A phenylalanine near the N-terminus of the target, large ribosomal subunit protein eL30, marked a hydrophobic patch beside a helix rich in charged side chains. The starting design, an antibody Fv, spanned both surfaces. Every structure and binding outcome here was computed, not measured.

Target sequence: MDIFNARLAEVINSGEYFVGFNETLKAMRKGMAKLVIIADDTNVGMKADIEKQAKSKKVEVLVFAGTVQELGRACGKSFTVSCMTITDPMAAGIICSLVDGF

Starting design: VH: EVQLQQFGAELVKPGASVKISCKASGYTFTKFDIDWVKQSHGKSLEWIGDIDPDDGKTVYNQKFKGKATLTVDKSSSTAYMELRSLTSEDTAIYYCARLELLVPPHWGQGTSVTVSS VL: DIVMTQSPSSLSVSAGEKVTMSCKSSQSFSIIPLFRSPFAWYQQKPGQPPKLLISGASRRQSGVPDRFTGSGSGTDFTLTISSVQAEDLAVYYCQNYRKNRITFGAGTKLELK

Predicted structure:
Amino acid sequence: MDIFNARLAEVINSGEYFVGFNETLKAMRKGMAKLVIIADDTNVGMKADIEKQAKSKKVEVLVFAGTVQELGRACGKSFTVSCMTITDPMAAGIICSLVDGF
Amino acid sequence: EVQLQQFGAELVKPGASVKISCKASGYTFTKFDIDWVKQSHGKSLEWIGDIDPDDGKTVYNQKFKGKATLTVDKSSSTAYMELRSLTSEDTAIYYCARLELLVPPHWGQGTSVTVSS
Amino acid sequence: DIVMTQSPSSLSVSAGEKVTMSCKSSQSFSIIPLFRSPFAWYQQKPGQPPKLLISGASRRQSGVPDRFTGSGSGTDFTLTISSVQAEDLAVYYCQNYRKNRITFGAGTKLELK
């Protein structure tokens, strides 16, 4: 949706995000992660690790309806992104509201 | 191959308790949460709760708090559900399933619990 | 709690026909198209556990034939079988899996004439 692309672009421009599996886990452990986004085709073992940590830290997880290549492009990267995390609580809250149908 | 083994059937009297098991194999038991689902006579499916086998933390459907208790034994790769104070409304098939991002592609065959006087 | 209302409760069709069944949630899942809806479909045959067919409203599980198509958003979700075969006789359940608000529909029974 054009609205989501605009919101993601705002996050990318702000620099309040991390990309990658290890960086996402680290951000969750530090309490910095406010929202986690996982690509649809991310490895099952990685999905399990993210889900467990997100559940433990009470961080929302959304599944991006695209490949690791497509999520990488959505983040403005030339490489694949298996998952990412948004650290801005305002941006994370707005994206979750769009998911819940406000 | 991922397998969740559940046993047979339980016939129990009202007021009693029953503990049913779900033995996992073919994967690292502590890596995935185990989900429990009730299927009442007449087609209803109800989520009971899930348990993280690594640390034993549980999440329950509020409807089943006080009725169901979920536990695990890591050494035997087995999940358990205890149902207490049984009534005829607890007569159902109870499934365990392994969660992958909150949906379970792998299910046990179910344990039939019948509560009768 | 989120109520999932399935319709119709049963369907009787001829082999080869297209079948559409509906599931409506009491709360909207107005997911922007870039995210998967927390919505699933299961098939259950007599004496068997439920089989996950579709997650994320439209993602087919491995081994599920292409004739099964999930669609929908917001409150309205649909499972379509493009050409029903004898092995498709089952009860079909929808599910929302939004965190601690997991609920199932009452099911749609599919029968062949």

The prefixes H: and L: mark the antibody's heavy and light chains, each numbered sequentially, and unprefixed residues belong to the target.

The first mutant changed L:leucine 34 to isoleucine in CDR-L1, where the leucine lay against Phe4 and Phe64 and shared a backbone hydrogen bond with Ala65. It ranked better and became the current lead. Isoleucine kept those contacts and added Met1, suggesting that its branching suited this hydrophobic edge.

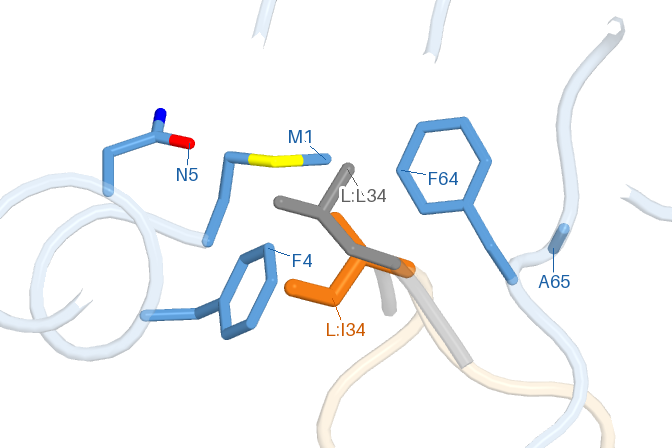
L:Leucine 34 (gray) to isoleucine (orange), with the target's Met1, Phe4, Phe64 and Ala65 in blue. Only one of the repeated predictions is pictured each time, with dashes for its possible hydrogen bonds; the text follows the consensus of the predictions, so the two can differ.

Next came L:phenylalanine 35 to leucine, replacing a ring nestled among Phe4, Ile37, Leu62, Phe64, Ile95 and Val99. Predicted binding was weaker. Leucine reached only Phe4, so in this version of the loop it probably left the pocket underfilled.

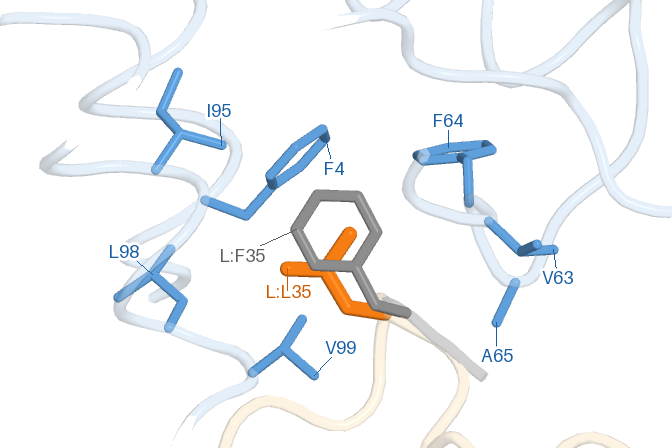
L:Phenylalanine 35 to leucine, with Phe4, Phe64, Ile95 and Val99.

Mutating L:isoleucine 34 to tyrosine altered the side chain touching Met1, Phe4 and Phe64. This mutant ranked far worse. Tyrosine gave up Met1 and Phe64 and hydrogen-bonded to Asp2 and Asn5, while L:Arg98 lost its salt bridge to Glu60. The new polar contacts apparently did not repay these losses.

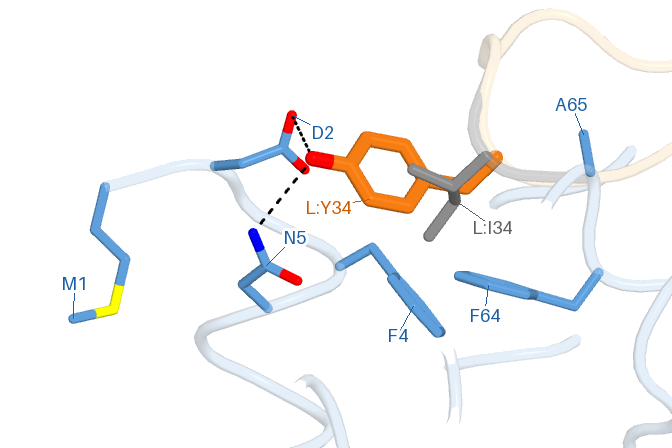
L:Isoleucine 34 to tyrosine, with Met1, Asp2, Phe4 and Asn5.

One mutant combined L:isoleucine 34 to valine, L:arginine 36 to glutamine and, in CDR-L3, L:lysine 99 to arginine. The isoleucine covered the hydrophobic edge, the arginine paired with Asp40, and the lysine grazed Glu60. The ranking was about the same, so the current lead stayed. Valine kept the same neighbors, glutamine hydrogen-bonded to Asp40, and L:Arg99 formed a salt bridge with Glu60. Gains and losses may have cancelled.

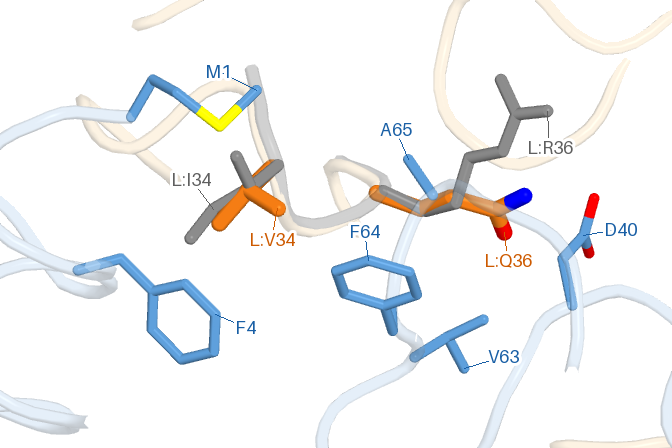
L:Isoleucine 34 to valine and L:arginine 36 to glutamine, with Phe4, Asp40 and Val63.

In CDR-H1, H:phenylalanine 32 to tyrosine added a hydroxyl to a ring resting on Val44 and Ala48. The result was inferior by the score. Both contacts survived, but H:Asp33 now sat near Glu51, and repulsion between these acids may have contributed.

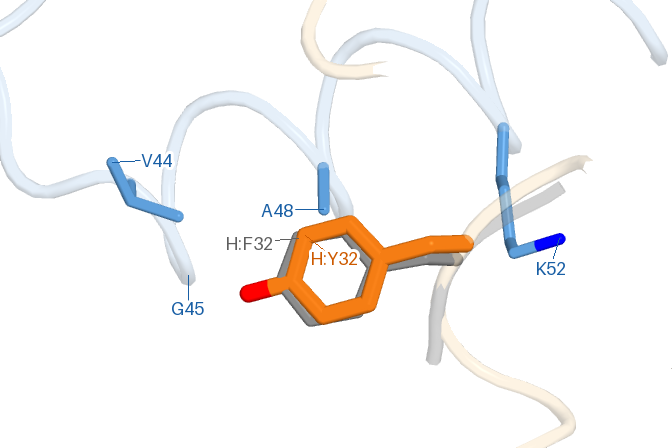
H:Phenylalanine 32 to tyrosine, with Val44 and Ala48.

L:Serine 30 to glycine, L:arginine 98 to histidine and L:lysine 99 to arginine were tried together. The serine shared a backbone hydrogen bond with Val99, the arginine bridged to Glu60 and Asp100, and the lysine brushed Glu60. By the model, this mutant was far less likely to bind. It could not be placed reliably on the target, so no contacts were available to explain why.

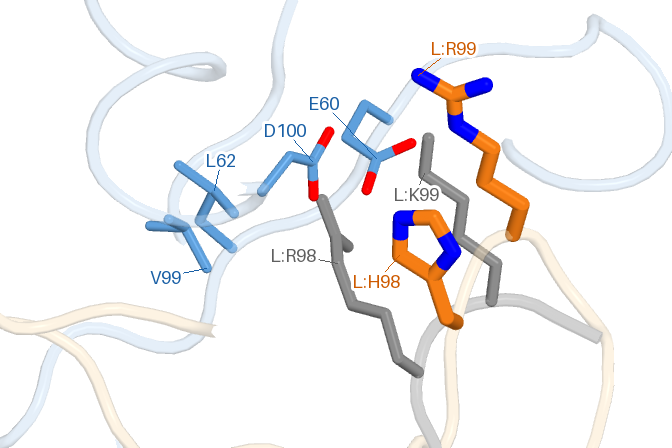
L:Arginine 98 to histidine and L:lysine 99 to arginine, with Glu60 and Asp100.

In CDR-H3, H:leucine 101 to tyrosine replaced a residue that leaned on Lys47 and Glu51 and hydrogen-bonded to Glu51 through its backbone. It ranked worse. The ring reached Val61 and Val63, but the hydrogen bond disappeared, perhaps because the loop shifted to fit the extra bulk.

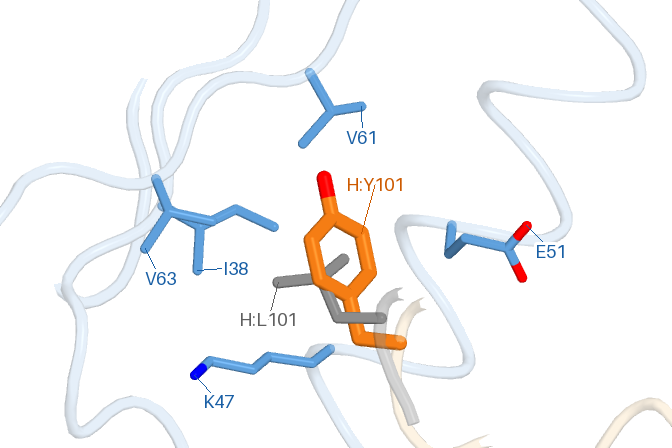
H:Leucine 101 to tyrosine, with Lys47, Glu51, Val61 and Val63.

Another mutant joined H:valine 103 to threonine, L:serine 30 to arginine and L:isoleucine 34 to tyrosine. The valine had no stable partner, the serine held Val99, and the isoleucine touched Met1, Phe4 and Phe64. Predicted binding was stronger, and all three mutations entered the current lead.

H:Thr103 met Lys47 and Ala48, neighboring H:Leu102 gained Ile38, and L:Arg30 reached Phe102. L:Tyr34 rested on Phe4 without bonding to Asp2 or Asn5. Since this tyrosine had fared badly alone, its effect seemed to depend on its companions, though no single mutation could be credited.

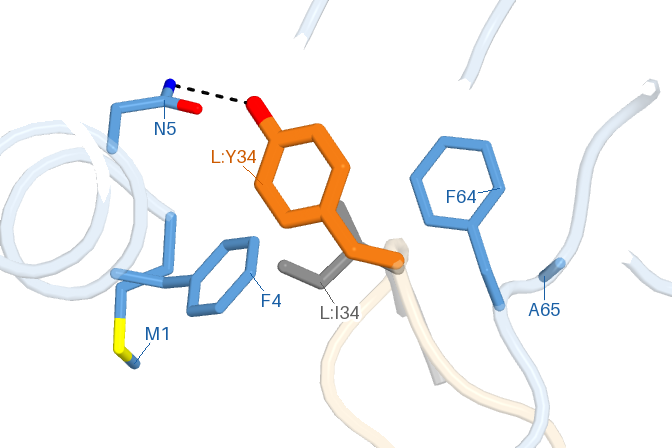
L:Isoleucine 34 to tyrosine, with Met1, Phe4, Phe64 and Ala65.

On this background, L:phenylalanine 35 to leucine removed a ring contacting Phe4, Ile37, Leu62, Val63, Phe64 and Val99. The mutant ranked about level and was not kept. Leucine touched just Phe4 and Leu62, so the contacts did not explain why it was now tolerated.

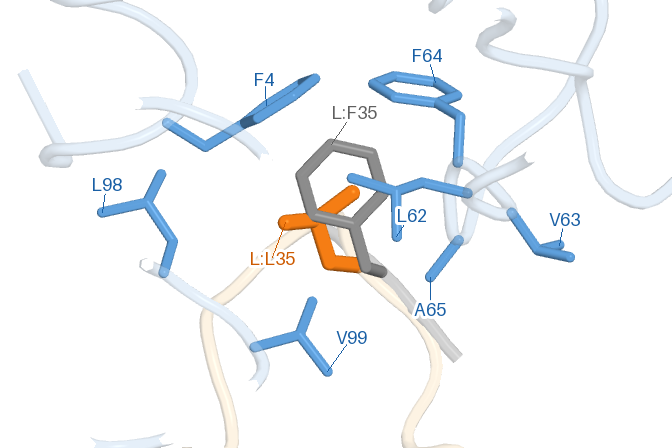
L:Phenylalanine 35 to leucine, with Phe4, Leu62, Phe64 and Val99.

L:Isoleucine 32 to asparagine changed a CDR-L1 residue that by then had no consistent contact with the target. Superior by the score, it became the current lead. Asparagine only skimmed Leu98 and Val99, but L:Tyr34 gained Ile3 and Leu98 and L:Phe35 regained Ile95, although L:Lys99 lost a salt bridge to Asp100. The benefit was plausibly indirect, with the loop settling more closely onto the patch.

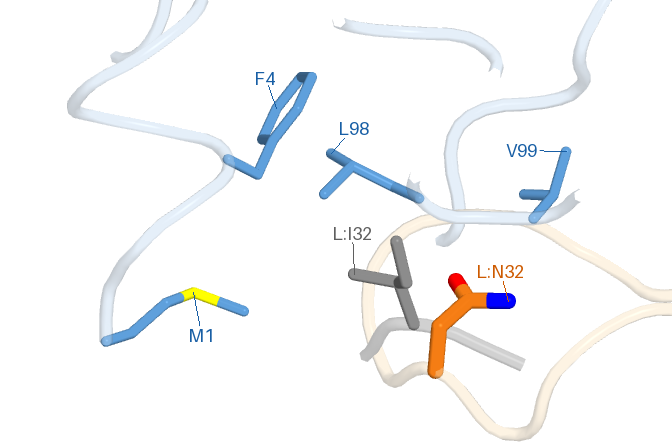
L:Isoleucine 32 to asparagine, with Phe4, Leu98 and Val99.

H:Aspartate 33 to glutamate lengthened a CDR-H1 acid paired with Lys52 and Lys55. Predicted binding was essentially unchanged, and aspartate stayed. Glutamate bridged only to Lys55 but also lay along it, possibly offsetting the lost pairing.

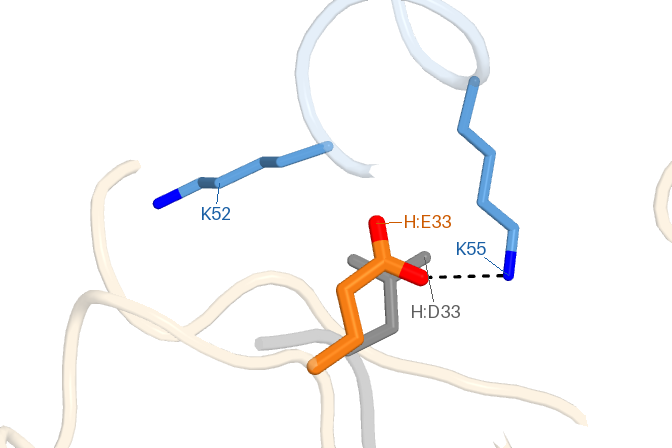
H:Aspartate 33 to glutamate, with Lys52 and Lys55.

L:Phenylalanine 35 to tryptophan came with L:arginine 36 to histidine and L:tyrosine 97 to aspartate. The original residues respectively filled the pocket, paired with Asp40, and hydrogen-bonded from CDR-L3 to Glu51 and Lys55. The combination ranked far worse. Tryptophan retained much of the pocket, but histidine lost Asp40 and aspartate found no lasting partner. The missing polar links were a plausible cause, though the larger ring could not be excluded.

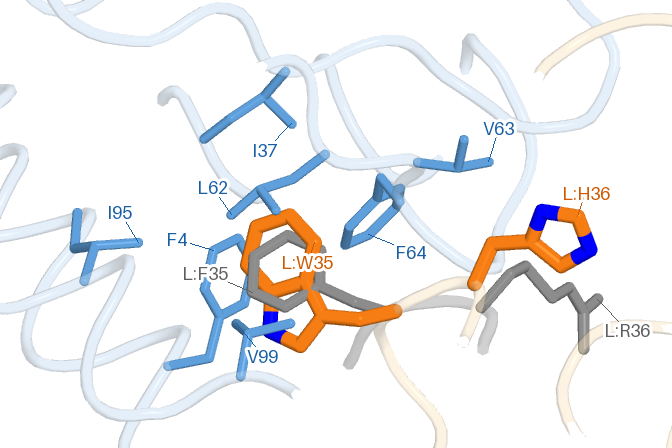
L:Phenylalanine 35 to tryptophan and L:arginine 36 to histidine, with Phe4, Ile37, Leu62 and Val63.

L:Tyrosine 34 to histidine exchanged a ring that now spread over Met1, Ile3, Phe4 and Leu98. The model rated this mutant less likely to bind. Of those partners histidine kept only Phe4, and it hydrogen-bonded to Asp2. Once more, swapping hydrophobic contact for a bond to Asp2 looked like a poor trade.

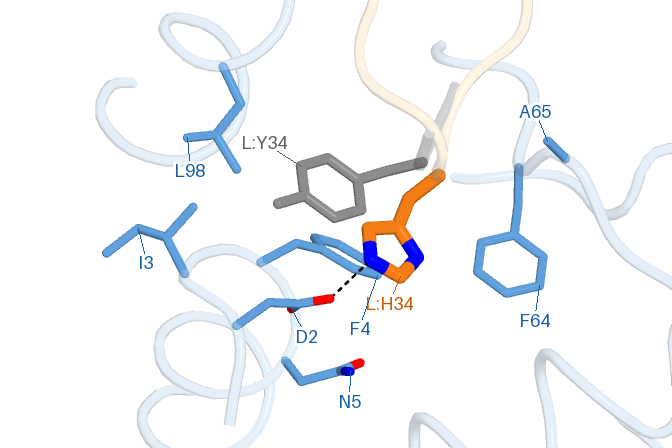
L:Tyrosine 34 to histidine, with Asp2, Ile3, Phe4 and Leu98.

H:Phenylalanine 32 to proline, H:leucine 101 to alanine and L:phenylalanine 29 to tyrosine altered residues engaging Ala48, Glu51 and Val99, respectively. Predicted binding was much weaker. Proline lost touch with the target, alanine kept the backbone bond, and tyrosine merely grazed Val99 and Gly101. Salt bridges from H:Asp33 to Lys52 and H:Glu100 to Lys55 also vanished, suggesting a disturbed fit along the charged helix.

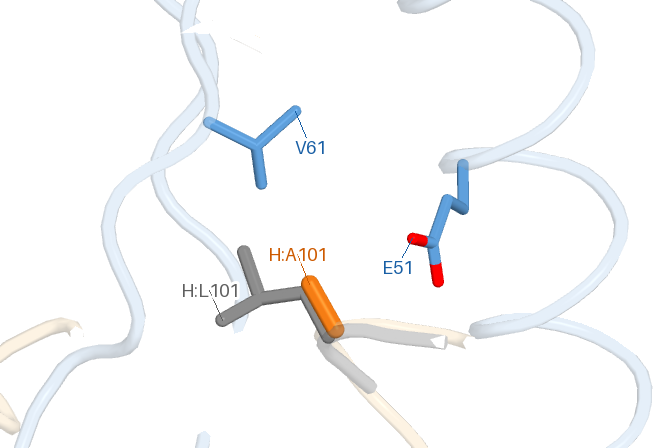
H:Leucine 101 to alanine, with Glu51 and Val61.

L:Phenylalanine 35 to leucine was then tried with the ring's contacts extending to Ile95 and Leu98. It was comparable by the score, and phenylalanine remained. Leucine reached Phe4, Leu62, Leu98 and Val99 while L:Arg30 gained Leu98, so the remodelled loop may have compensated for the smaller side chain.

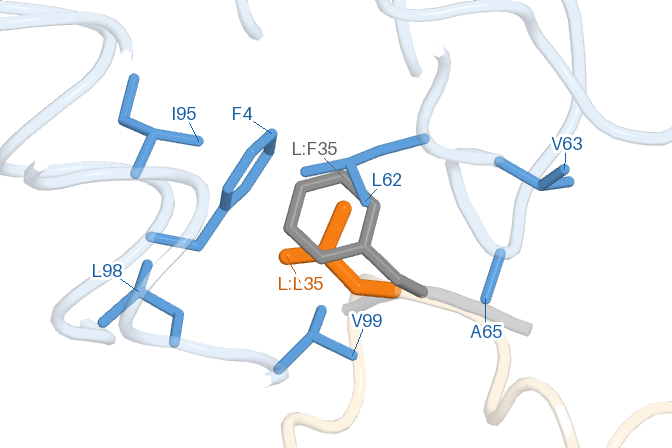
L:Phenylalanine 35 to leucine, with Phe4, Leu62, Leu98 and Val99.

A further mutant carried H:lysine 31 to aspartate, L:arginine 30 to serine and L:tyrosine 34 to leucine. The lysine paired with Asp49, the arginine lay along Val99 to Gly101, and the tyrosine covered the N-terminal residues and Leu98. It was far inferior by the score. Serine kept only a hydrogen bond to Val99, and leucine rested on Phe4 and Phe64. H:Asp31 bridged to Lys52, which lost its links to H:Thr30, H:Asp33 and H:Asp52. The new pairing may have disrupted that network, though its effect was not isolated.

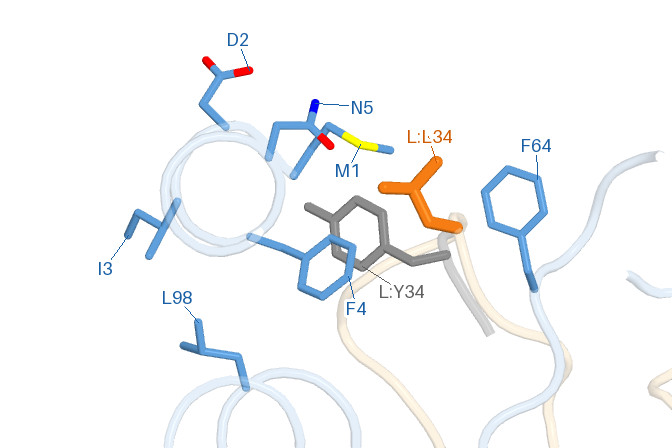
L:Tyrosine 34 to leucine, with Met1, Ile3, Phe4, Phe64 and Leu98.

L:Phenylalanine 35 to tyrosine put a hydroxyl on the ring occupying the pocket around Ile37, Leu62 and Ile95. This ranked far worse. Tyrosine held only Phe4, Leu62 and Val99, and L:Tyr34 lost Met1 and Ile3. Because leucine had shed contacts here without penalty, the likelier problem was fitting a polar hydroxyl into a nonpolar pocket.

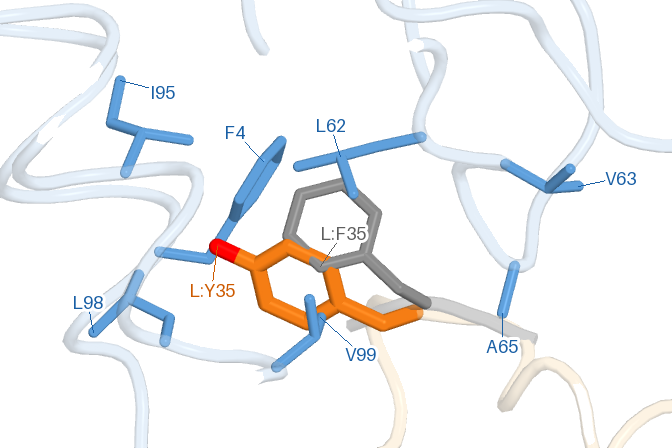
L:Phenylalanine 35 to tyrosine, with Phe4, Leu62, Ile95 and Val99.

The best design overall carried H:valine 103 to threonine, L:serine 30 to arginine, L:isoleucine 32 to asparagine and L:leucine 34 to tyrosine. It ranked far better than the start, and its interface was predicted with confidence.

Final design: VH: EVQLQQFGAELVKPGASVKISCKASGYTFTKFDIDWVKQSHGKSLEWIGDIDPDDGKTVYNQKFKGKATLTVDKSSSTAYMELRSLTSEDTAIYYCARLELLTPPHWGQGTSVTVSS VL: DIVMTQSPSSLSVSAGEKVTMSCKSSQSFRINPYFRSPFAWYQQKPGQPPKLLISGASRRQSGVPDRFTGSGSGTDFTLTISSVQAEDLAVYYCQNYRKNRITFGAGTKLELK

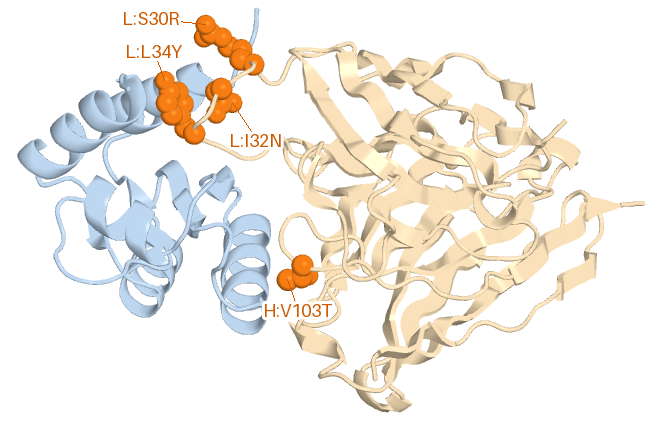
The final complex, with the target in pale blue, the binder in pale orange and side chains that differ from the start as orange spheres.

On the hydrophobic patch, the predictions favored a nonpolar side chain at L:35, with phenylalanine the most dependable and leucine tolerated only in the later leads. L:34 did best lying across Phe4 and its hydrophobic neighbors, as isoleucine initially or as tyrosine alongside L:Arg30 and H:Thr103, while L:32 favored polar asparagine over isoleucine. Backbone hydrogen bonds to Val63, Ala65 and Val99 anchored this loop.

Around the patch, the preferred designs matched the target's charges: L:Arg36 with Asp40, L:Arg98 with Glu60 and Asp100, H:Lys31 with Asp49, and heavy-chain acids with Lys52 and Lys55. They also kept hydrogen bonds to Glu51 from L:Tyr97 and the CDR-H3 backbone. The predictions argued against tyrosine at L:35, H:32 or H:101, against histidine at L:34, and against assuming that a mutation would behave alike in every background.